Reshaping a nanobody interface on a four-helix bundle protein

The nanobody in this example covered a mostly helical surface of its target, a four-helix bundle protein. Two neighboring phenylalanines and several aliphatic side chains formed a hydrophobic patch, bordered by charged residues and the end of the chain.

Target sequence: MKNDNVVQIKSYAFAVRIIKVFKFLSEQKKEFILSKQLLRCGTSIGVNIEKAIGGQSGKDFFAKLTISYKEARETHYWIRLLKDTNYLSVDEADSLLKDVEELL

Starting nanobody sequence: QWQLVESGGGLVQAGGSLRLSCTASGFTKSPILMGWYRQTAGNEREWVAFITLRGNIFYADSVKGRFTISRDNAKNTVYLQMNSLKPEDTAVYYCATLEEDGGEIKTYWGQGTPVTVSS

Structure prediction before any mutation:
């Protein structure tokens, strides 16, 4: 029972976390370009999961999950860049990477 | 050459159980997503249950609480345990995968396994 809603819960929680990271990067680190990319792709993961589940034919299900998977891989890339350029601490970045990897 | 091998279908009375399995072979990577669609005569295929490589699970509302999907990544095999079967579950069940192949995401389908639930 719990597992049939787990991916929606995880992806929504991840999106909330991404918004907080965006605010941190833009407000505290004055980083406005990569943070916008992270915001877009990080929140799109859950949007596409919602679209896939939302009662569509099987054709639409795969199409939307394909998009969600691609957005998750892009999000993983941006988090790694922010880590390696010291905009995010290693601990914060590794925590975010773990979360996005669970959504893959 | 790639291959999806399905098994486990058949005839069962309402309230009964069946377990489907599907093994993916010949692919260079483990499938991103594995699971089942089903199709009744005259209708489009509808998604039933899917599981990602990371263990995230999706169930259609019509099967939640009755069907359980699981995956053995070492064997690239997905299992669908179907309990409390109803006549409306009668369909051909198709194994399906999403694969990353050459930088593209591609869909692959099995040949289908008939499941009949008699009342």
């Amino acid at each position: 029972m719990k597992n049939d809603n787990v991916v929606q819960i995880k992806s929504y929680a991840f999106a909330v976390r991404i918004i907080k990271v965006f605010k941190f990067l833009s407000e505290q680190k004055k980083e406005f370009i990569l943070s916008k990319q992270l915001l877009r792709c990080g929140t799109s993961i859950g949007v596409n999961i919602e679209k896939a589940i939302g009662g569509q034919s099987g054709k639409d299900f795969f199409a939307k999950l394909t998009i969600s998977y691609k957005e998750a891989r892009e999000t993983h890339y941006w988090i790694r860049l922010l880590k390696d350029t010291n905009y995010l601490s290693v601990d914060e970045a590794d925590s975010l990477l773990k979360d996005v990897e669970e959504l893959l | 050459q790639w291959q999806l091998v399905e098994s486990g279908g058949g005839l069962v009375q309402a309230g009964g159980s069946l377990r489907l399995s599907c093994t993916a072979s010949g692919f260079t990577k483990s499938p991103i997503l594995m699971g089942w669609y089903r199709q009744t005569a005259g209708n489009e295929r509808e998604w039933v249950a899917f599981i990602t490589l990371r263990g995230n699970i999706f169930y259609a509302d019509s099967v939640k609480g009755r069907f359980t999907i699981s995956r053995d990544n070492a064997k690239n095999t997905v299992y669908l345990q179907m309990n409390s079967l109803k006549p409306e579950d009668t369909a051909v069940y198709y194994c399906a995968t999403l694969e990353e192949d050459g930088g593209e995401i591609k869909t692959y389908w099995g040949q289908g396994t008939p499941v009949t639930v008699s009342s």

All structures and changes in binding were computed by modelling each variant, not measured. Residues are numbered sequentially along each chain, not by an antibody scheme. Each design was built on the baseline, the best sequence so far, and its mutations were kept only if it improved on that baseline.

1. Binder Leu53 was changed to Lys and Ile57 to Leu, both in CDR2. Leu53 had no lasting target contact, and Ile57 only grazed target Val7. In the presence of both mutations, predicted binding appeared enhanced, and this design became the baseline. The contacts were essentially unchanged, so they neither explained the gain nor singled out either mutation.

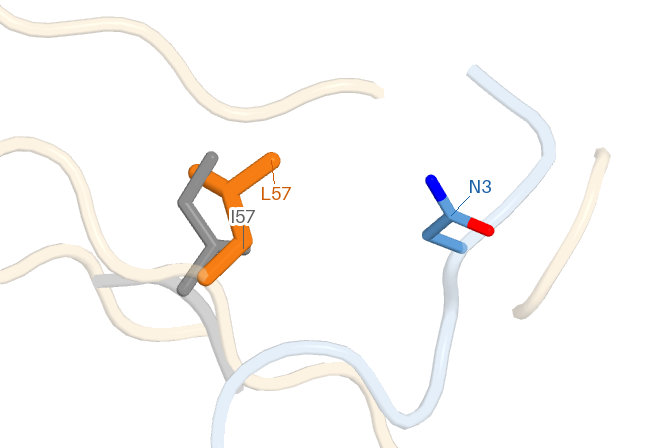
Ile57 to Leu near target Asn3, with the old side chain gray, the new one orange and the target blue. The close-ups each come from a single predicted structure, whose polar contacts are dashed; the description keeps to bonds found in a majority of the models.

2. Binder Gly103, a CDR3 residue with no persistent target contact, was changed to Asp. With this mutation, computed binding came out about equal to the baseline. Asp103 also stayed clear of the target, although binder Glu100 gained packing against target Tyr69.

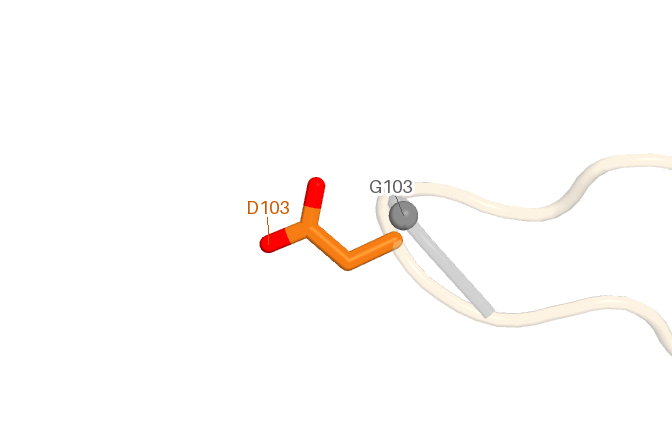
Gly103 to Asp, with no target residue close enough to draw.

3. Binder Ile105, which lay against target Thr66, Tyr69 and Lys70, was changed to Trp. For this CDR3 mutation, predicted binding was steady. Trp105 covered the same residues, suggesting room for bulk but little reward for it. Elsewhere, binder Arg54 gained packing against target Glu101, while binder Glu100 lost a hydrogen bond to target Tyr69.

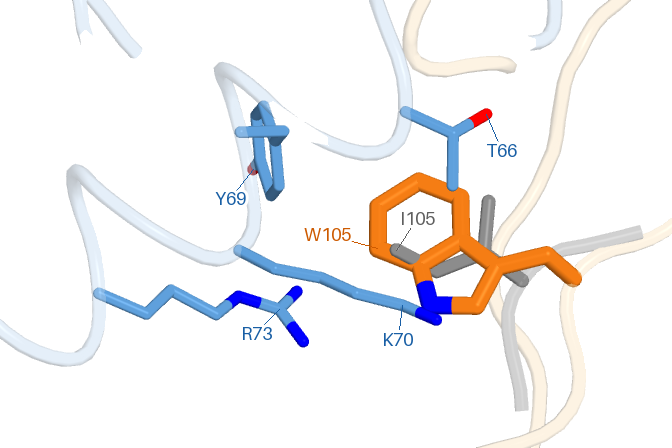
Ile105 to Trp beside target Thr66, Tyr69, Lys70 and Arg73.

4. Binder Arg54 in CDR2, which hydrogen-bonded to the backbone of target Glu101, was changed to Ala. This design was predicted to outperform the baseline and replaced it. Ala54 rested against target Glu102. A methyl group may have fitted beside the target's C-terminus more easily than a long, flexible side chain.

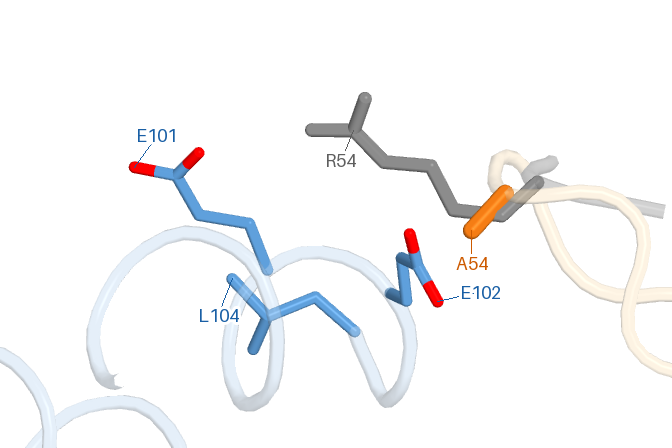
Arg54 to Ala beside target Glu101, Glu102 and Leu104.

5. Binder Gly103, still without a regular partner on the target, was again changed to Asp, now alongside Ala54. Following this mutation, the modelled complex was about equally stable. As before, Asp103 formed no lasting contact, and binder Glu100 settled against target Tyr69 without evident benefit.

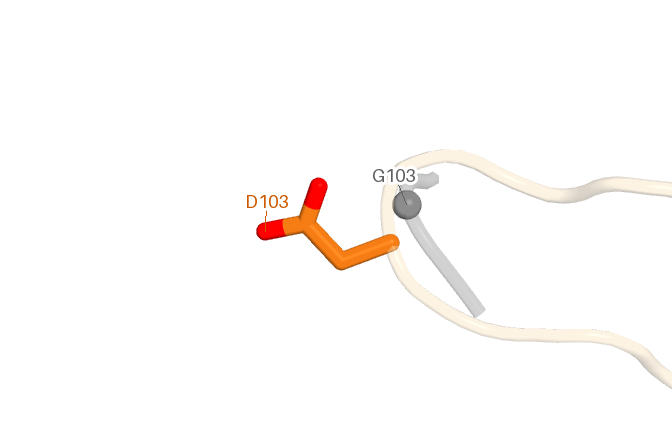
Gly103 to Asp, with no target residue within drawing range.

6. Binder Thr97 in CDR3, which brushed target Phe62, was changed to Leu. In the presence of Leu97, predicted binding appeared unaffected. Leucine likewise scarcely reached the ring, so its added hydrophobic surface probably went unused.

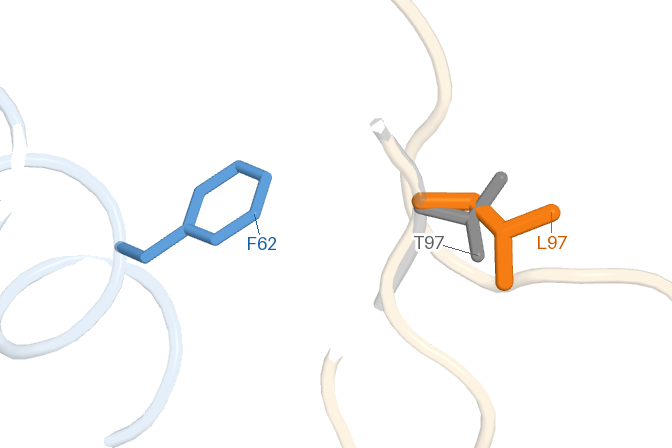
Thr97 to Leu near target Phe62.

7. Binder Phe50 was changed to Ile and Ala54 to Lys. Phe50 had packed against target Phe61 and Phe62, and Ala54 against target Glu102. With these mutations, computed binding came out far weaker than for the baseline. Ile50 still met both rings, while Lys54 only skimmed target Glu101, Glu102 and Leu104. Lost aromatic packing, renewed length at position 54, or both could have been responsible.

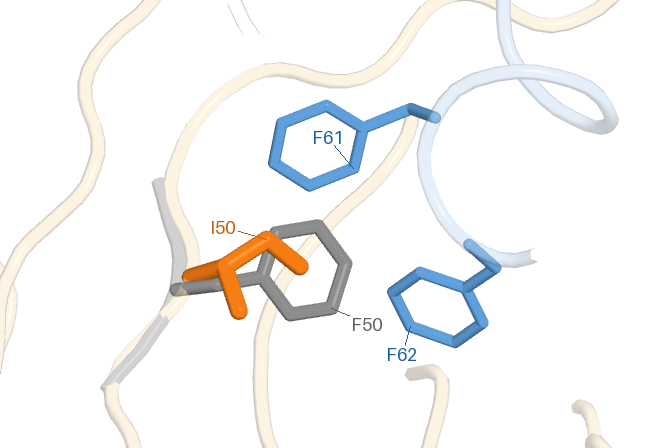
Phe50 to Ile beside target Phe61 and Phe62.

8. Binder Phe58 in CDR2, which nestled among target Val7, Ile53, Phe61 and Leu65, was changed to Leu. For this mutation, predicted binding was much lower. Leu58 retained Val7 and Ile53 but lost Phe61 and Leu65, apparently being unable to span this hydrophobic site as the ring had.

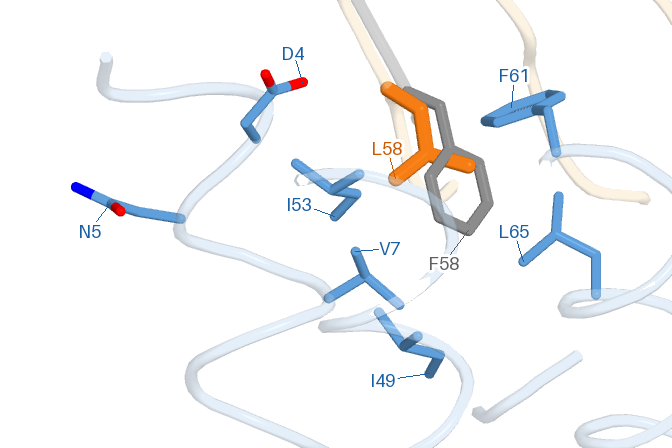
Phe58 to Leu among target Val7, Ile49, Ile53, Phe61 and Leu65.

9. Binder Thr52 in CDR2, in marginal contact with target Leu104, was changed to Ser. Following this mutation, the modelled complex was more stable, and the design became the baseline. Ser52 remained marginal, but binder Lys53 gained a hydrogen bond to target Tyr69, and binder Leu98 reached target Thr66. Removing a methyl group may have let the loops seat more closely.

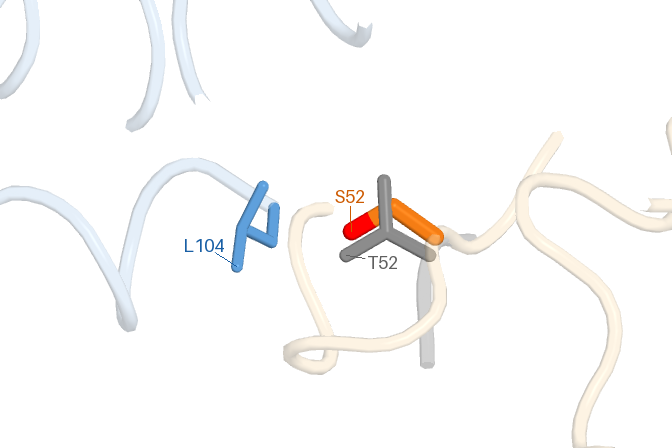
Thr52 to Ser near target Leu104.

10. Binder Leu57 was returned to Ile, and Phe58 was changed to Trp. Leu57 had grazed target Asn5 and Val7, while Phe58 occupied its hydrophobic site. The design was predicted to underperform the baseline. Trp58 kept the same partners and Ile57 grazed Val7, but both contacts gained with Ser52 vanished, as did a backbone hydrogen bond between binder Arg45 and target Gly58. The larger ring may have displaced the binder, although Ile57 could have contributed.

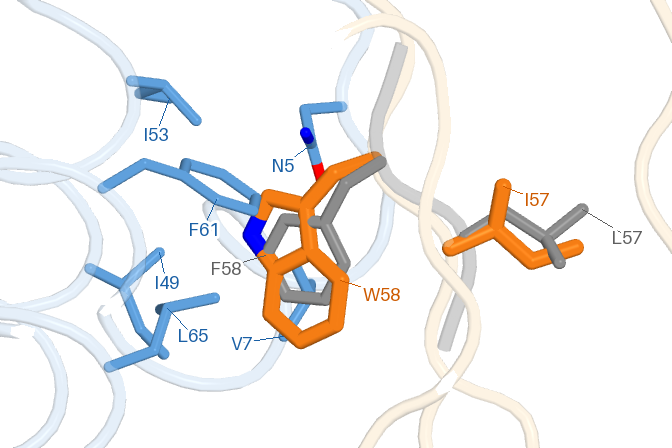
Phe58 to Trp and Leu57 to Ile near target Asn5, Val7, Ile53, Phe61 and Leu65.

11. Binder Phe58, still against target Val7, Ile53, Phe61 and Leu65, was changed to Ile. In the presence of Ile58, predicted binding appeared greatly diminished. Those partners remained, but binder Trp47 lost its packing and backbone hydrogen bond with target Gln56, and binder Lys53 lost its bond to target Tyr69. A branched side chain probably could not replace the flat ring without shifting the interface.

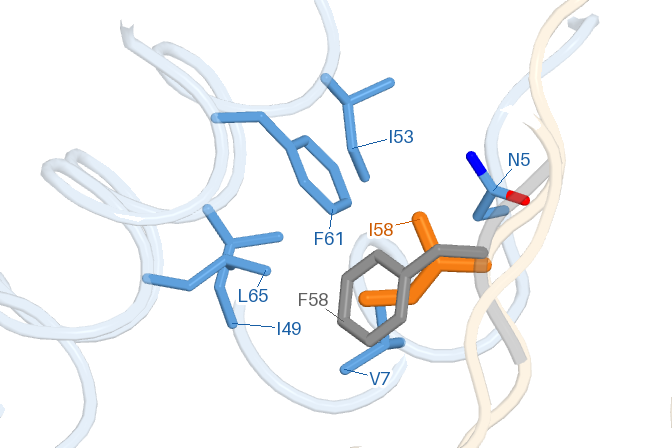
Phe58 to Ile among target Val7, Ile53, Phe61 and Leu65.

12. Binder Thr107 in CDR3, which leaned on target Phe62, was changed to Glu. With this mutation, computed binding came out about level with the baseline. Glu107 maintained the contact, perhaps through its methylene groups, although binder Trp47 lost its backbone bond to target Gln56.

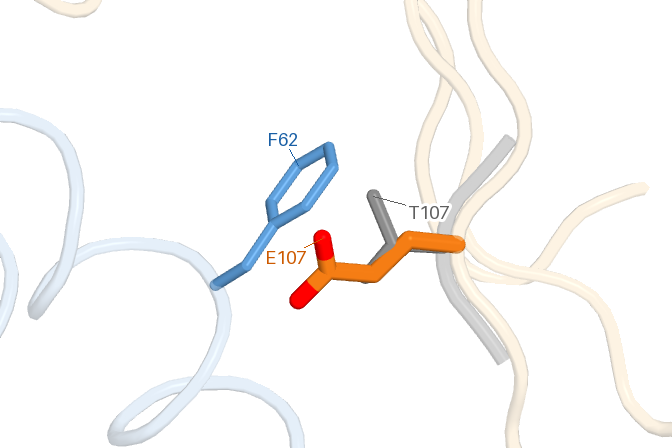
Thr107 to Glu beside target Phe62.

13. Binder Asn56 was changed to Asp and Glu100 to Thr. Asn56 had packed against target Val7 and hydrogen-bonded to target Lys10 and the Glu102 backbone, while Glu100 formed a salt bridge with target Arg73. For this pair, predicted binding was far lower. The binder could no longer be placed reliably. Aspartate lacks the amide's hydrogen-bond donor and threonine lacks a charge, so either loss might have mattered.

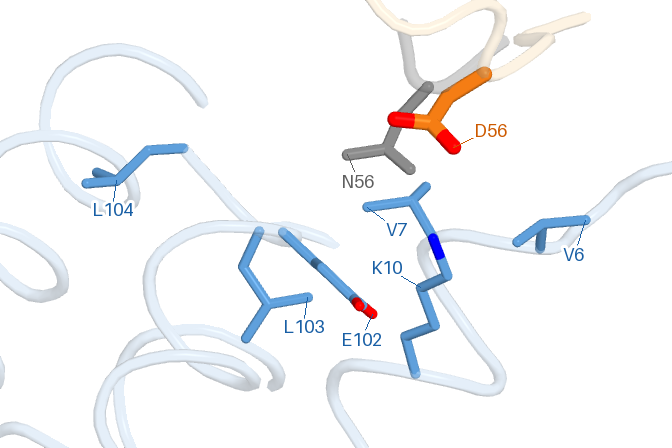
Asn56 to Asp near target Val7, Lys10 and Glu102.

14. Binder Ala54, which touched target Glu102 and shared a backbone hydrogen bond with target Leu104, was returned to Arg. The design was predicted to fall far short of the baseline. Arg54 bonded to the target Glu101 backbone again, but binder Leu33, Trp47 and Lys53 lost interactions with target Leu65, Gln56 and Tyr69, respectively. A long side chain here seemed to disturb the wider fit.

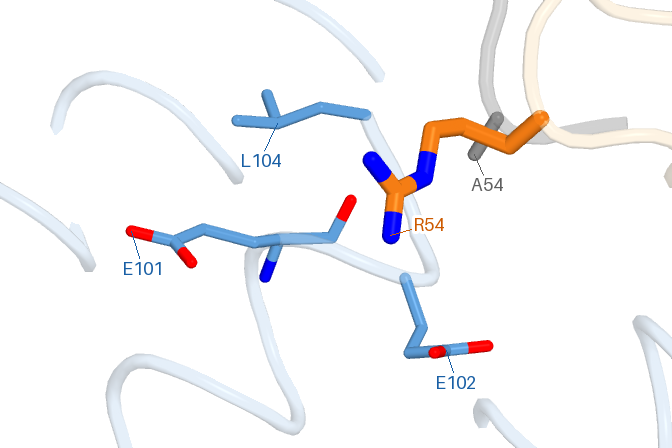
Ala54 to Arg beside target Glu101, Glu102 and Leu104.

15. Binder Ser52, which scarcely reached target Leu104, was changed to Met. Following this mutation, the modelled complex was much less stable. Met52 packed against Leu104, but binder Trp47, Lys53 and Leu98 lost interactions with target Gln56, Tyr69 and Thr66, respectively. The added bulk probably propped the surfaces apart.

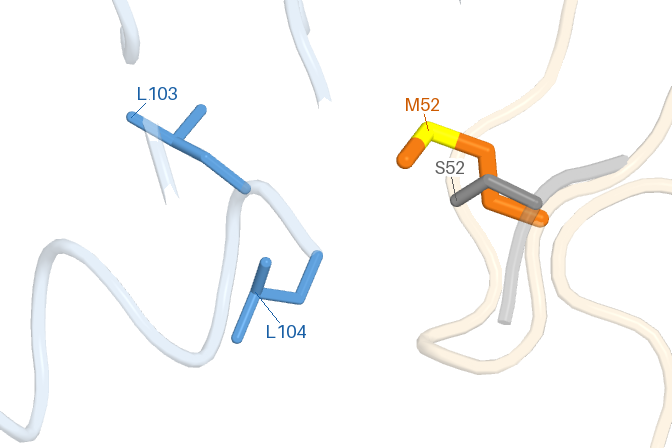
Ser52 to Met near target Leu103 and Leu104.

16. Binder Leu98 in CDR3, which lay across target Phe62 and Thr66, was changed to Tyr. In the presence of Tyr98, predicted binding appeared sharply diminished. Tyrosine packed against Thr66 and hydrogen-bonded to it, but left Phe62. Binder Glu100 gained packing against target Tyr69, while binder Leu33, Trp47 and Lys53 lost the same interactions as in design 14. A new polar bond apparently could not repay the disrupted hydrophobic fit.

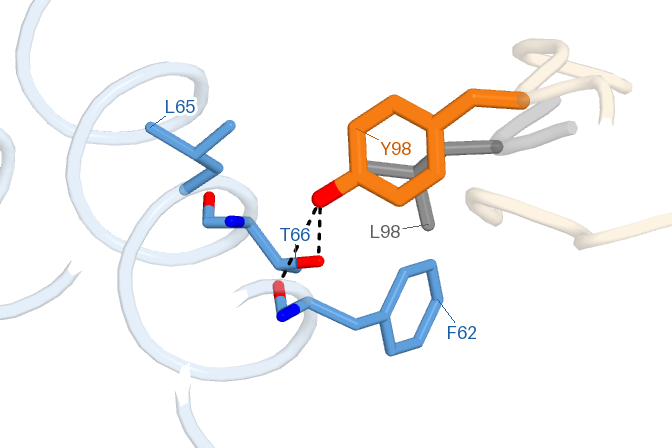
Leu98 to Tyr beside target Phe62, Leu65 and Thr66.

17. Binder Asn56 was changed to Ser and Thr97 to Tyr. Asn56 had linked target Val7, Lys10 and Glu102, whereas Thr97 merely brushed target Phe62. With these mutations, computed binding came out far weaker than for the baseline. No dependable arrangement of the complex emerged. Serine may have been too short to reproduce the asparagine's bonds, but the bulky tyrosine could also have interfered.

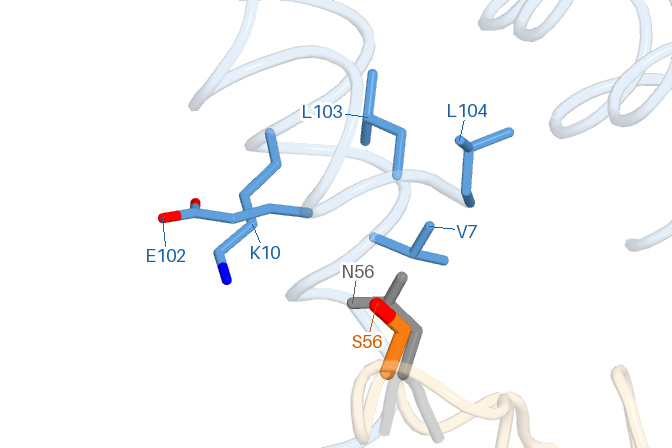
Asn56 to Ser near target Val7, Lys10 and Glu102.

18. Binder Ser52 was changed to Gly and Leu98 to Val. Ser52 had grazed target Leu104, and Leu98 had spanned target Phe62 and Thr66. For this pair, predicted binding was much lower. Gly52 made no lasting contact, Val98 reached only Phe62, and binder Trp109 also met that ring. Binder Lys53 and Ala54 lost their hydrogen bonds to target Tyr69 and Leu104. A looser CDR2 and valine's shorter reach were both plausible causes.

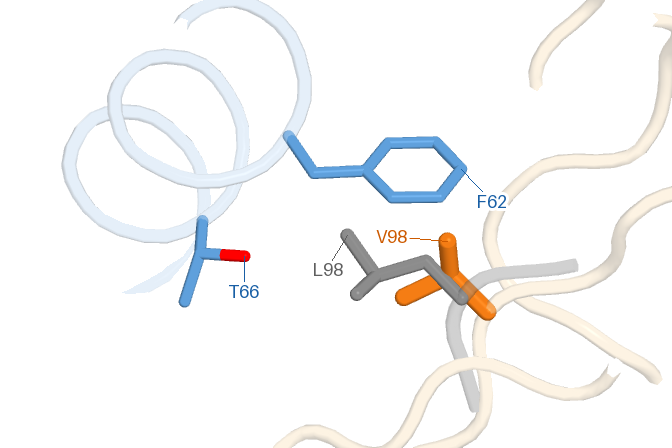
Leu98 to Val beside target Phe62 and Thr66.

Design 9 was the best overall and was predicted to bind far better than the starting nanobody. It carried Thr52 to Ser, Leu53 to Lys, Arg54 to Ala and Ile57 to Leu, all in CDR2.

Final nanobody sequence: QWQLVESGGGLVQAGGSLRLSCTASGFTKSPILMGWYRQTAGNEREWVAFISKAGNLFYADSVKGRFTISRDNAKNTVYLQMNSLKPEDTAVYYCATLEEDGGEIKTYWGQGTPVTVSS

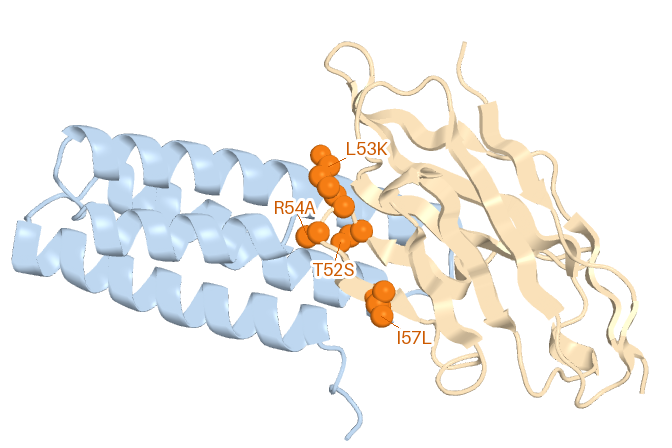
The final complex, with the target pale blue, the binder pale orange and the mutated side chains as orange spheres.

The predictions favored a binder that closely covered the target's hydrophobic patch. Binder Phe58 filled the site formed by target Val7, Ile53, Phe61 and Leu65, binder Leu98 bridged target Phe62 and Thr66, and binder Leu33, Tyr37, Trp47 and Phe50 surrounded the target's paired phenylalanines. Near the target's C-terminus, small binder residues were preferred, with Ser at 52 and Ala at 54.

The favored design also held polar links from binder Lys53 to target Tyr69, from Asn56 to target Lys10 and Glu102, and from Glu100 to target Arg73, although none of these binder residues was mutated alone. Binder positions 97, 103, 105 and 107 tolerated the single mutations tried. The predictions argued against long side chains at 52 and 54, aliphatic replacements at 58 and tyrosine at 98, even when such changes added a local contact.